Interviewer: The target is a bacterial DUF1801 domain-containing protein.

Target sequence: MSQRPPSPATREYFSSLPPNIRGKVLELRELVLEVGRRIEPIGGVEESLKWGEPSYCTIAGSPIRIGWKANRPDRYGLYFHCQTKLVETFRELFPHRLSFEGKRAILFEKDAIVPDKELRQCIEMAFTYHRIKKLPLLGRQVASLR

Starting minibinder sequence: SMVERIIARLQAEIRRLNRILENLQDEADDLEEKGGDPKKGKEVRKQIEETEARIDELLRQLLEELAKLQ

Predicted structure:
């Protein structure tokens, strides 16, 4: 499924993005959908609009939101609920490969190469969150801290 | 089949609870970021825990029903 069309609720969001960001955001969306399809082949990924941003949910996960903010025009990213352990865990696992803002966001520079391997792990953790939420580091290991 | 109908009902209920949970988590995130009332924040986090526990149980039941189709 190389191009699942955006849901009606999210279609305008993507079309409203500046052209130089839109492609990057859509690539990020494709990655989120690809990982979600692999993780939840029966239930799939639900796409909806929440507070003006696309939100992606699996049956066993915590939502992932994709966003771009006008006050940071050269950055875009993934957003997670700060009530989860997701971003705090990502920051511990990938402190040098990913960039974060606060307790909610992984941010990318528009011109930077996205660390695909690390990001896929973050998406997988979000989409399986209810299964892993009680595990230390959500079931992962920090090899670089030994 | 009956198993398939049970699976569909479980999936629908889990999706409903996930939407409730998302709204609660949005409220909790907003209270934390804006420095809201600590008593309200505590109440919302309690509701989050209760909703998560219900989702956990339904996911367990869903796995049991899916195994019957193997």
């Amino acid at each position: 499924m190389s191009q699942r069309p955006p849901s009606p609720a999210t279609r305008e969001y993507f079309s409203s993005l500046p052209p130089n960001i839109r492609g990057k955001v859509l690539e990020l969306r494709e990655l989120v959908l690809e990982v979600g399809r692999r993780i939840e082949p029966i239930g799939g990924v639900e796409e909806s609009l929440k507070w003006g941003e696309p939100s992606y949910c699996t049956i066993a996960g915590s939502p992932i939101r994709i966003g771009w903010k006008a006050n940071r025009p050269d950055r875009y990213g993934l957003y997670f609920h700060c009530q989860t352990k997701l971003v705090e865990t990502f920051r511990e696992l990938f402190p040098h490969r990913l960039s974060f803002e606060g307790k909610r966001a992984i941010l990318f520079e528009k011109d930077a190469i996205v660390p695909d391997k690390e990001l896929r792990q973050c998406i997988e953790m979000a989409f399986t969150y209810h299964r892993i939420k009680k595990l230390p580091l959500l079931g992962r290991q920090v090899a670089s801290l030994r | 089949s009956m198993v398939e109908r049970i699976i569909a009902r479980l999936q629908a209920e889990i999706r409903r609870l996930n939407r409730i949970l998302e709204n609660l988590q949005d409220e909790a995130d907003d209270l934390e970021e804006k420095g809201g009332d600590p008593k309200k924040g505590k109440e919302v986090r309690k509701q989050i825990e209760e909703t998560e526990a219900r989702i956990d149980e339904l996911l367990r039941q869903l796995l049991e029903e899916l195994a019957k189709l193997q």

Designer: Every structure and effect described here is a computer prediction, not a measurement.

Interviewer: What does L59Y, in the binder's second helix, do?

Designer: It is predicted to diminish binding. The binder's Leu59 rests against the target's Ile59 and Ala60. Tyrosine keeps both contacts and adds a hydrogen bond to the target's Arg131, so the contacts alone don't explain the drop. The ring may be too bulky here. The starting design remains the running best.

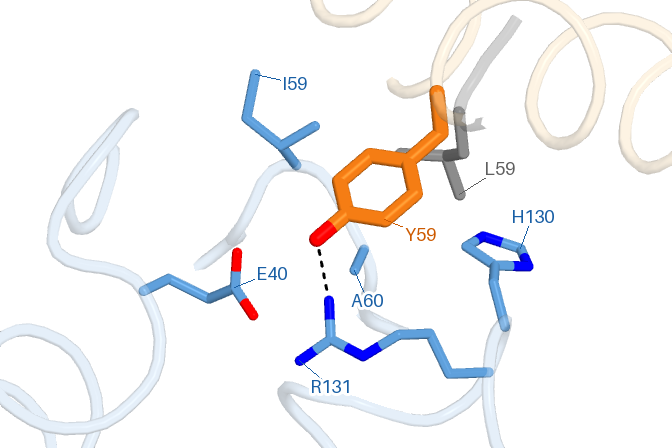
L59Y is shown with the old side chain in gray, the new one in orange, and target residues including Ile59, Ala60 and Arg131 in blue. In every panel, a dashed line is a polar contact in that particular model; the description keeps to bonds found in a majority of the models.

Interviewer: How about L63D, a turn further along that helix?

Designer: Computed binding goes up. Leu63 has no consistent partner on the target, whereas aspartate forms a salt bridge with the target's Arg131. Giving that positive charge a negative partner probably accounts for the gain. Asp63 becomes part of the running best.

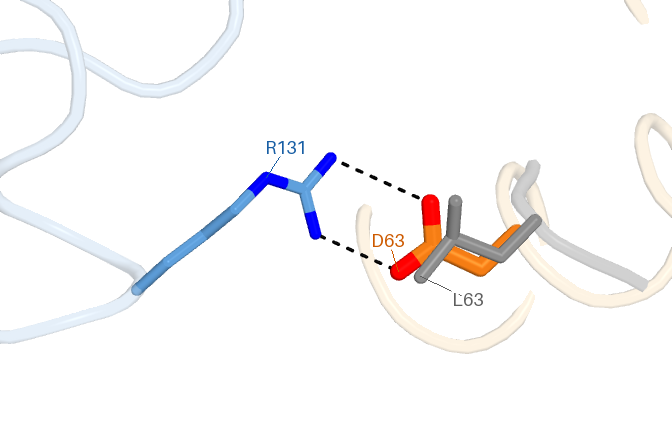
L63D is shown beside the target's Arg131.

Interviewer: What happens with D56N, also in the second helix?

Designer: The swap is predicted to be tolerated, with no real change. Asp56 has a salt bridge to the target's Lys133, while neutral asparagine only grazes the target's His130. The binder's Asn18 and Leu59 pick up contacts with that histidine, which may offset the loss. Asp56 stays.

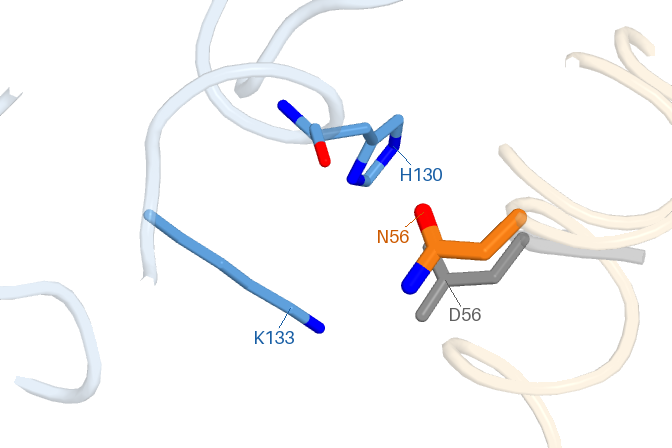
D56N is shown with the target's His130 and Lys133.

Interviewer: And D26L, over in the first helix?

Designer: This variant is less likely to bind, by the model. Asp26 hydrogen-bonds to the target's Trp51 and pairs with its Arg65. Leucine lies against the tryptophan but can make neither polar interaction. The binder's Glu22 also loses its bridge to Arg65, suggesting a disturbance of the surrounding polar network. The swap is dropped.

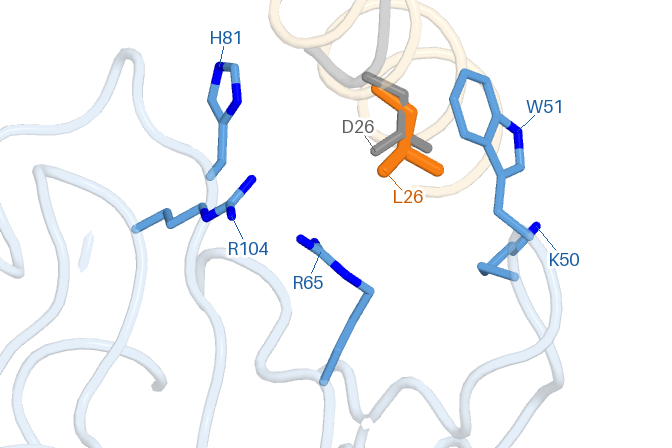
D26L appears among target residues including Lys50, Trp51 and Arg65.

Interviewer: What comes of N18Q, in the middle of the first helix?

Designer: Computed binding holds steady. Asn18 hydrogen-bonds to the backbone of the target's Ile59. Glutamine offers the same amide on a longer arm, keeping that bond and also reaching the target's backbone at Gly61. The extra bond brings no evident benefit, so the running best keeps asparagine.

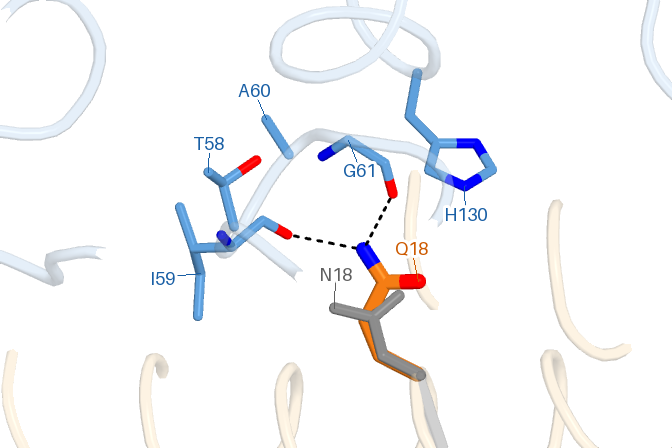
N18Q is shown near the target's Ile59, Ala60 and Gly61.

Interviewer: And N18Y at the same position?

Designer: That is predicted to be severely damaging. Asparagine has a defined bond to the target's Ile59 backbone, but with tyrosine the model cannot settle on a reliable arrangement, so there are no new contacts to interpret. A large, rigid ring plausibly doesn't fit where either amide does. Asn18 stays.

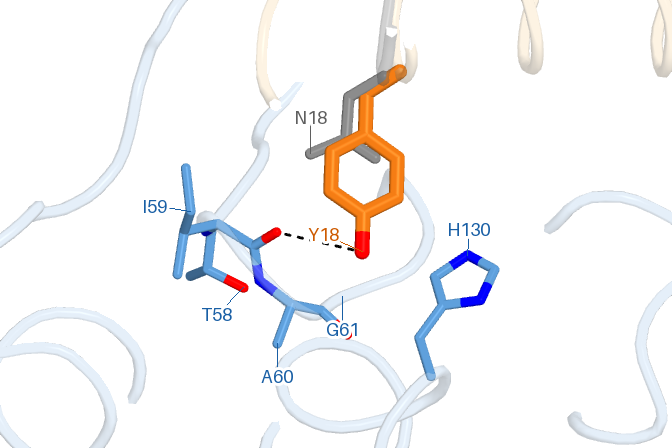
N18Y is shown with the target's Thr58 through Gly61 and His130.

Interviewer: How does L59Y fare now that the binder carries Asp63?

Designer: Computed binding goes down sharply. Leu59 sits against the target's Ala60. Tyrosine also presses on the target's Ile59 and His130 and hydrogen-bonds to the Ile59 backbone. Meanwhile, the binder's Ile55 loses contact with His130, and its Asp29 no longer rests on the target's His81. The ring may nudge the binder out of position, and leucine is retained.

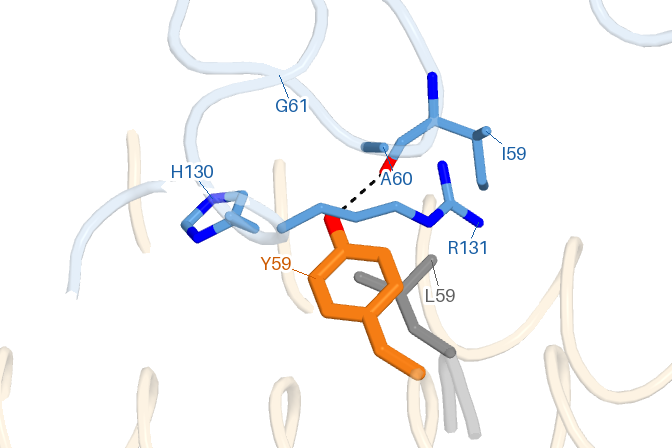
L59Y appears with target residues including Ile59, Ala60 and His130.

Interviewer: What about R45K, in the second helix?

Designer: The variant is about as likely to bind as the running best, by the model. Arginine and lysine both merely brush the target's Gln83. Exchanging one long, positive side chain for another seems to matter little at so loose a contact. Arg45 is kept.

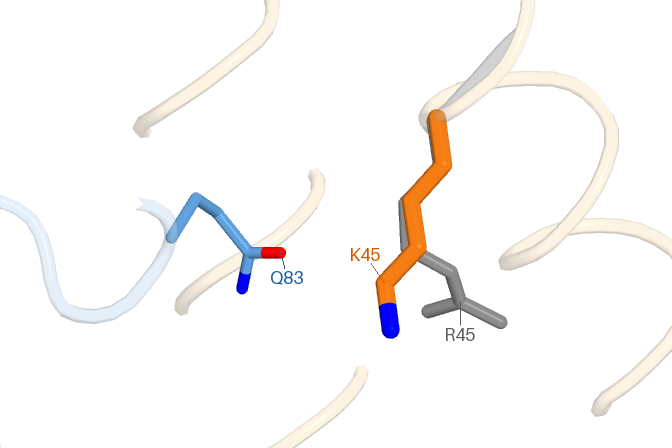
R45K is shown beside the target's Gln83.

Interviewer: What does Q11V do, early in the first helix?

Designer: It is predicted to boost binding. Gln11 leans on the target's Ile59, whereas valine only skims that residue and the target's Ile42. Elsewhere, the binder's Leu66 gains contact with Ile42 and its Arg15 comes away from Ile59. These shifts don't clearly explain the gain, though a small nonpolar side chain may suit the two isoleucines better than an amide. Val11 joins Asp63 in the running best.

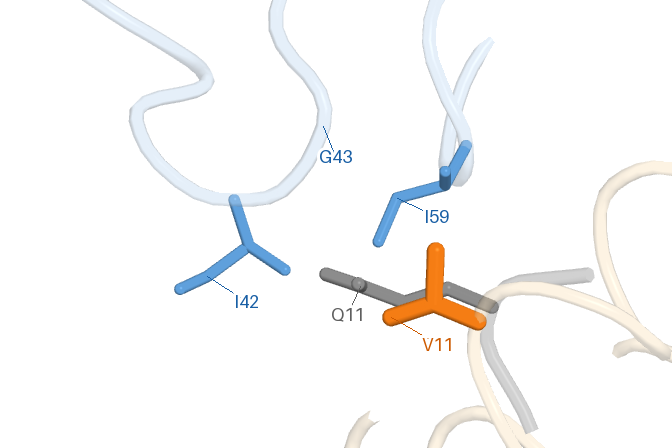
Q11V is shown with the target's Ile42, Gly43 and Ile59.

Interviewer: With Val11 in the binder, what is the effect of D56N?

Designer: Computed binding is essentially unchanged. Once again, the salt bridge to the target's Lys133 gives way to a glancing contact with its His130, and this time the binder's Leu59 gains contact with the target's Ile59. The bridge appears dispensable, but removing it gains nothing, so Asp56 remains.

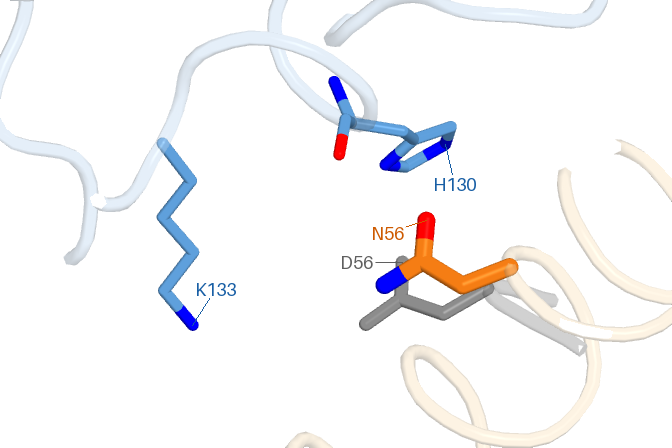
D56N appears next to the target's His130 and Lys133.

Interviewer: Back in the first helix, how does N18E do?

Designer: It is predicted to be damaging. Glutamate touches the target's Ile59 but loses asparagine's hydrogen bond to that residue's backbone. It is about the size of the tolerated glutamine, which points to chemistry as the cause: an amide can donate a hydrogen bond to a backbone carbonyl, and a charged carboxylate cannot. The running best keeps Asn18.

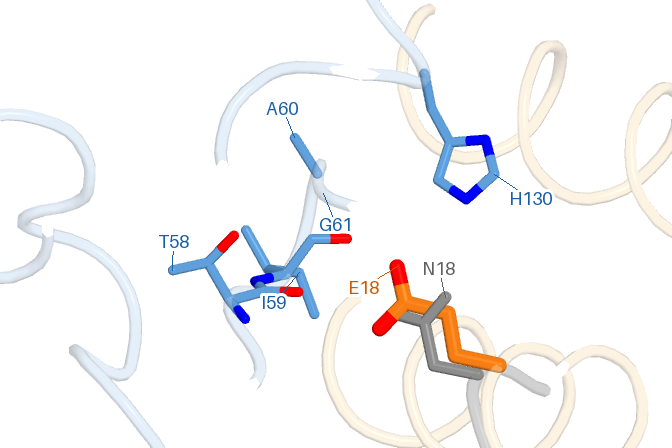
N18E is shown among target residues including Ile59, Gly61 and His130.

Interviewer: And E22F, one turn along?

Designer: This swap is predicted to be tolerated, without a gain. Glu22 hydrogen-bonds to the target's Ser55, pairs with its Arg65 and touches its Lys50 and Pro63. Phenylalanine instead lies against the target's Cys57, Ser62 and Pro63, while the binder's Asp26 gains a bridge to Lys50. The new contacts seem to balance the lost ones. Glu22 stays.

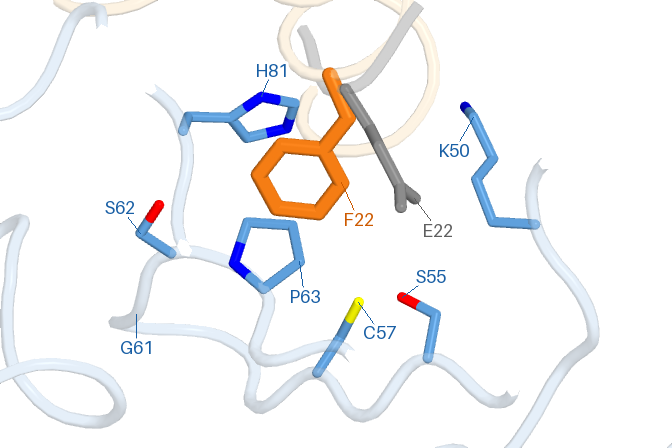
E22F appears with target residues including Lys50, Ser55, Cys57 and Pro63.

Interviewer: What happens with D56R, which reverses a charge in the second helix?

Designer: Computed binding hardly moves. The bridge to the target's Lys133 is gone, and arginine places a positive charge near both that lysine and the target's Lys134. Repulsion might be expected, but flexible side chains and surrounding water may soften it. The swap is not carried forward.

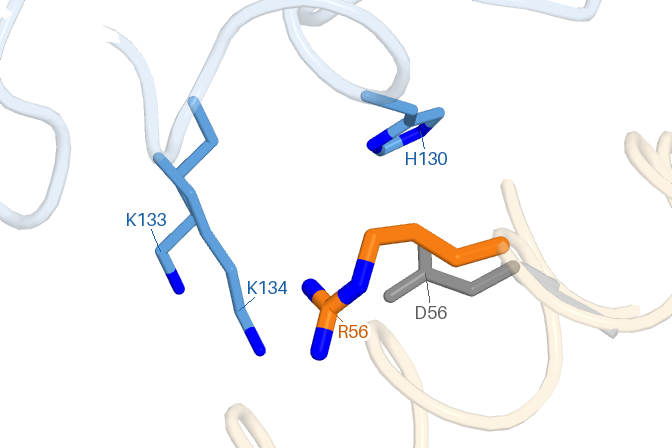
D56R is shown with the target's His130, Lys133 and Lys134.

Interviewer: How does D26L fare in the current running best?

Designer: It is again predicted to diminish binding. Leucine touches the target's Trp51 and Arg65 but lacks aspartate's hydrogen bond and salt bridge to them. As before, the binder's Glu22 loses its bridge to Arg65, and its Ala28 and Asp29 lose contacts with the target's Gln83. Nonpolar contact seems a poor substitute here, so Asp26 remains.

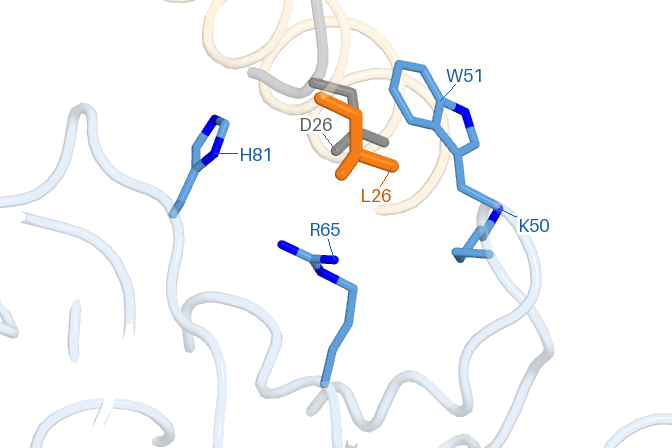
D26L is shown near the target's Lys50, Trp51, Arg65 and His81.

Interviewer: What about E52F, in the second helix?

Designer: By the model, the variant is neither more nor less likely to bind. Glu52 forms a salt bridge with the target's Lys133, while phenylalanine settles against the target's Tyr129, His130 and Lys133. It looks like an even trade of charge pairing for surface contact, and Glu52 is kept.

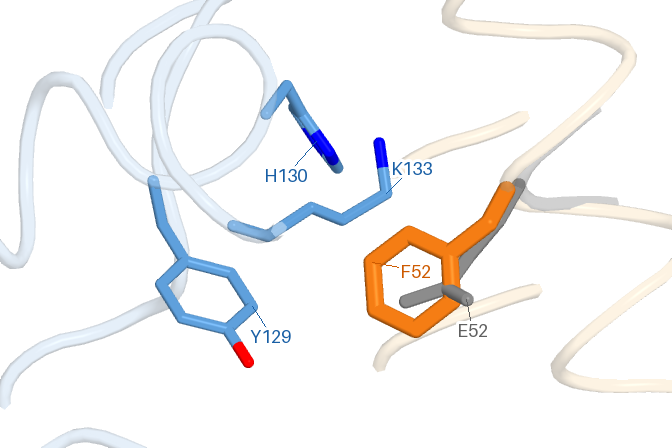
E52F appears beside the target's Tyr129, His130 and Lys133.

Interviewer: What does D29S do, late in the first helix?

Designer: It is predicted to be advantageous. Asp29 hydrogen-bonds to the target's His81, Cys82 and Gln83, and serine bonds only to Gln83. Its neighbors rearrange, however. The binder's Gln25 and Arg45 now engage Gln83, and its Asp26 trades a bond to the target's Trp51 for a bridge to the target's Lys50. The binder's Glu22 lets go of the target's Ser55 and Arg65. With both gains and losses the cause is uncertain, but a smaller residue may let the helix seat better. Ser29 enters the running best.

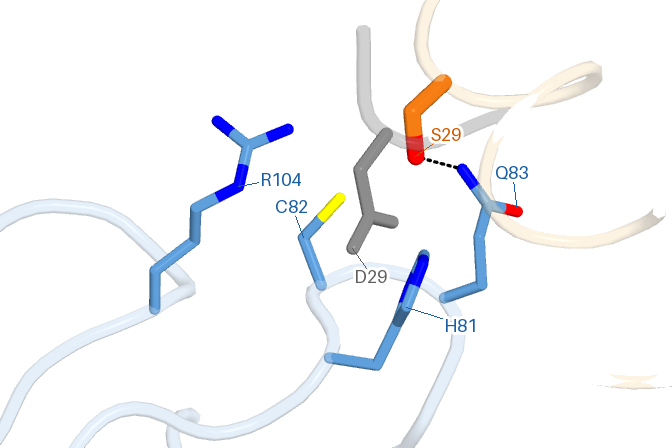
D29S is shown with the target's His81, Cys82, Gln83 and Arg104.

Interviewer: And Q25L, a turn earlier?

Designer: The variant is far less likely to bind, by the model. Both glutamine and leucine rest on the target's His81 and Gln83, so the direct contacts don't explain it. Although some contacts appear further back along the helix, the binder's Asp26 loses its bonds to the target's Lys50 and His81, and its Ser29 no longer bonds to Gln83. Glutamine may support that polar cluster, and it stays.

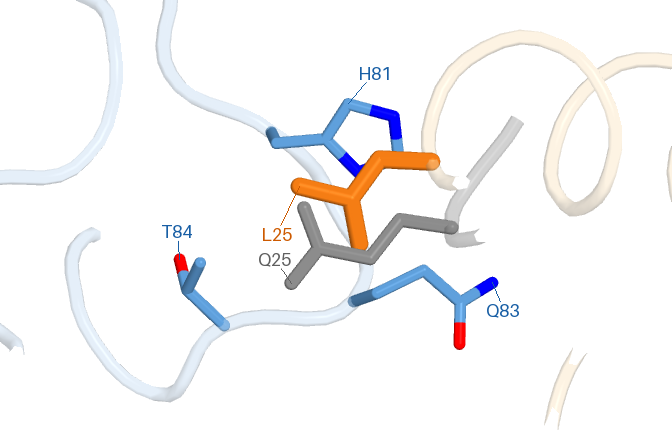
Q25L appears with the target's His81, Gln83 and Thr84.

Interviewer: What comes of D26E, next door?

Designer: Computed binding goes down. Asp26 bridges to the target's Lys50 and hydrogen-bonds to its His81. Glutamate keeps a bond to His81 and leans on the target's Trp51, but loses the salt bridge and the bond from its own backbone to the histidine. Since the charge is the same, the extra length is the likely problem. Asp26 is retained.

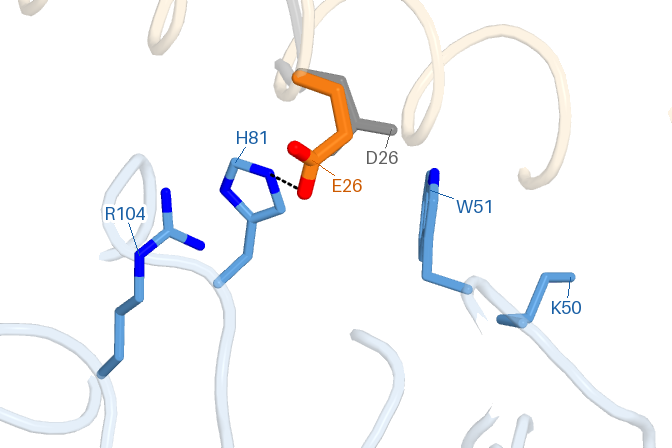
D26E is shown among the target's Lys50, Trp51, His81 and Arg104.

Interviewer: Which design is the best overall?

Designer: The one carrying L63D, Q11V and D29S, which is far more likely to bind than the start, by the model.

Its sequence: SMVERIIARLVAEIRRLNRILENLQDEASDLEEKGGDPKKGKEVRKQIEETEARIDELLRQLDEELAKLQ

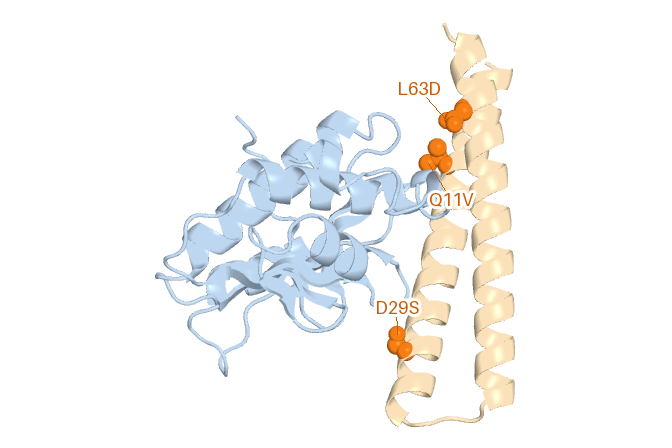
The whole final complex is shown with the target in pale blue, the binder in pale orange, and side chains that differ from the start as orange spheres.

Interviewer: So what does this target want from a binder?

Designer: The predictions favor modestly sized nonpolar side chains around the target's Ile42, Ile59, Ala60 and His130, supplied by the binder's Val11, Ile14, Ile55, Leu59 and Leu66. Of those, only positions 11 and 59 are varied here. Beside them, binder position 18 does best with an amide that bonds to the target's Ile59 backbone, and position 63 with an aspartate facing the target's Arg131.

Around the target's Lys50, His81 and Gln83, the predictions favor polar binder residues of the right length: glutamine at 25, aspartate at 26 and a small serine at 29. Binder positions 22, 45, 52 and 56 tolerate the swaps tried, so not every modelled salt bridge is essential. The predictions disfavor tyrosine at binder position 18 or 59, glutamate at 18 or 26, and leucine at 25 or 26.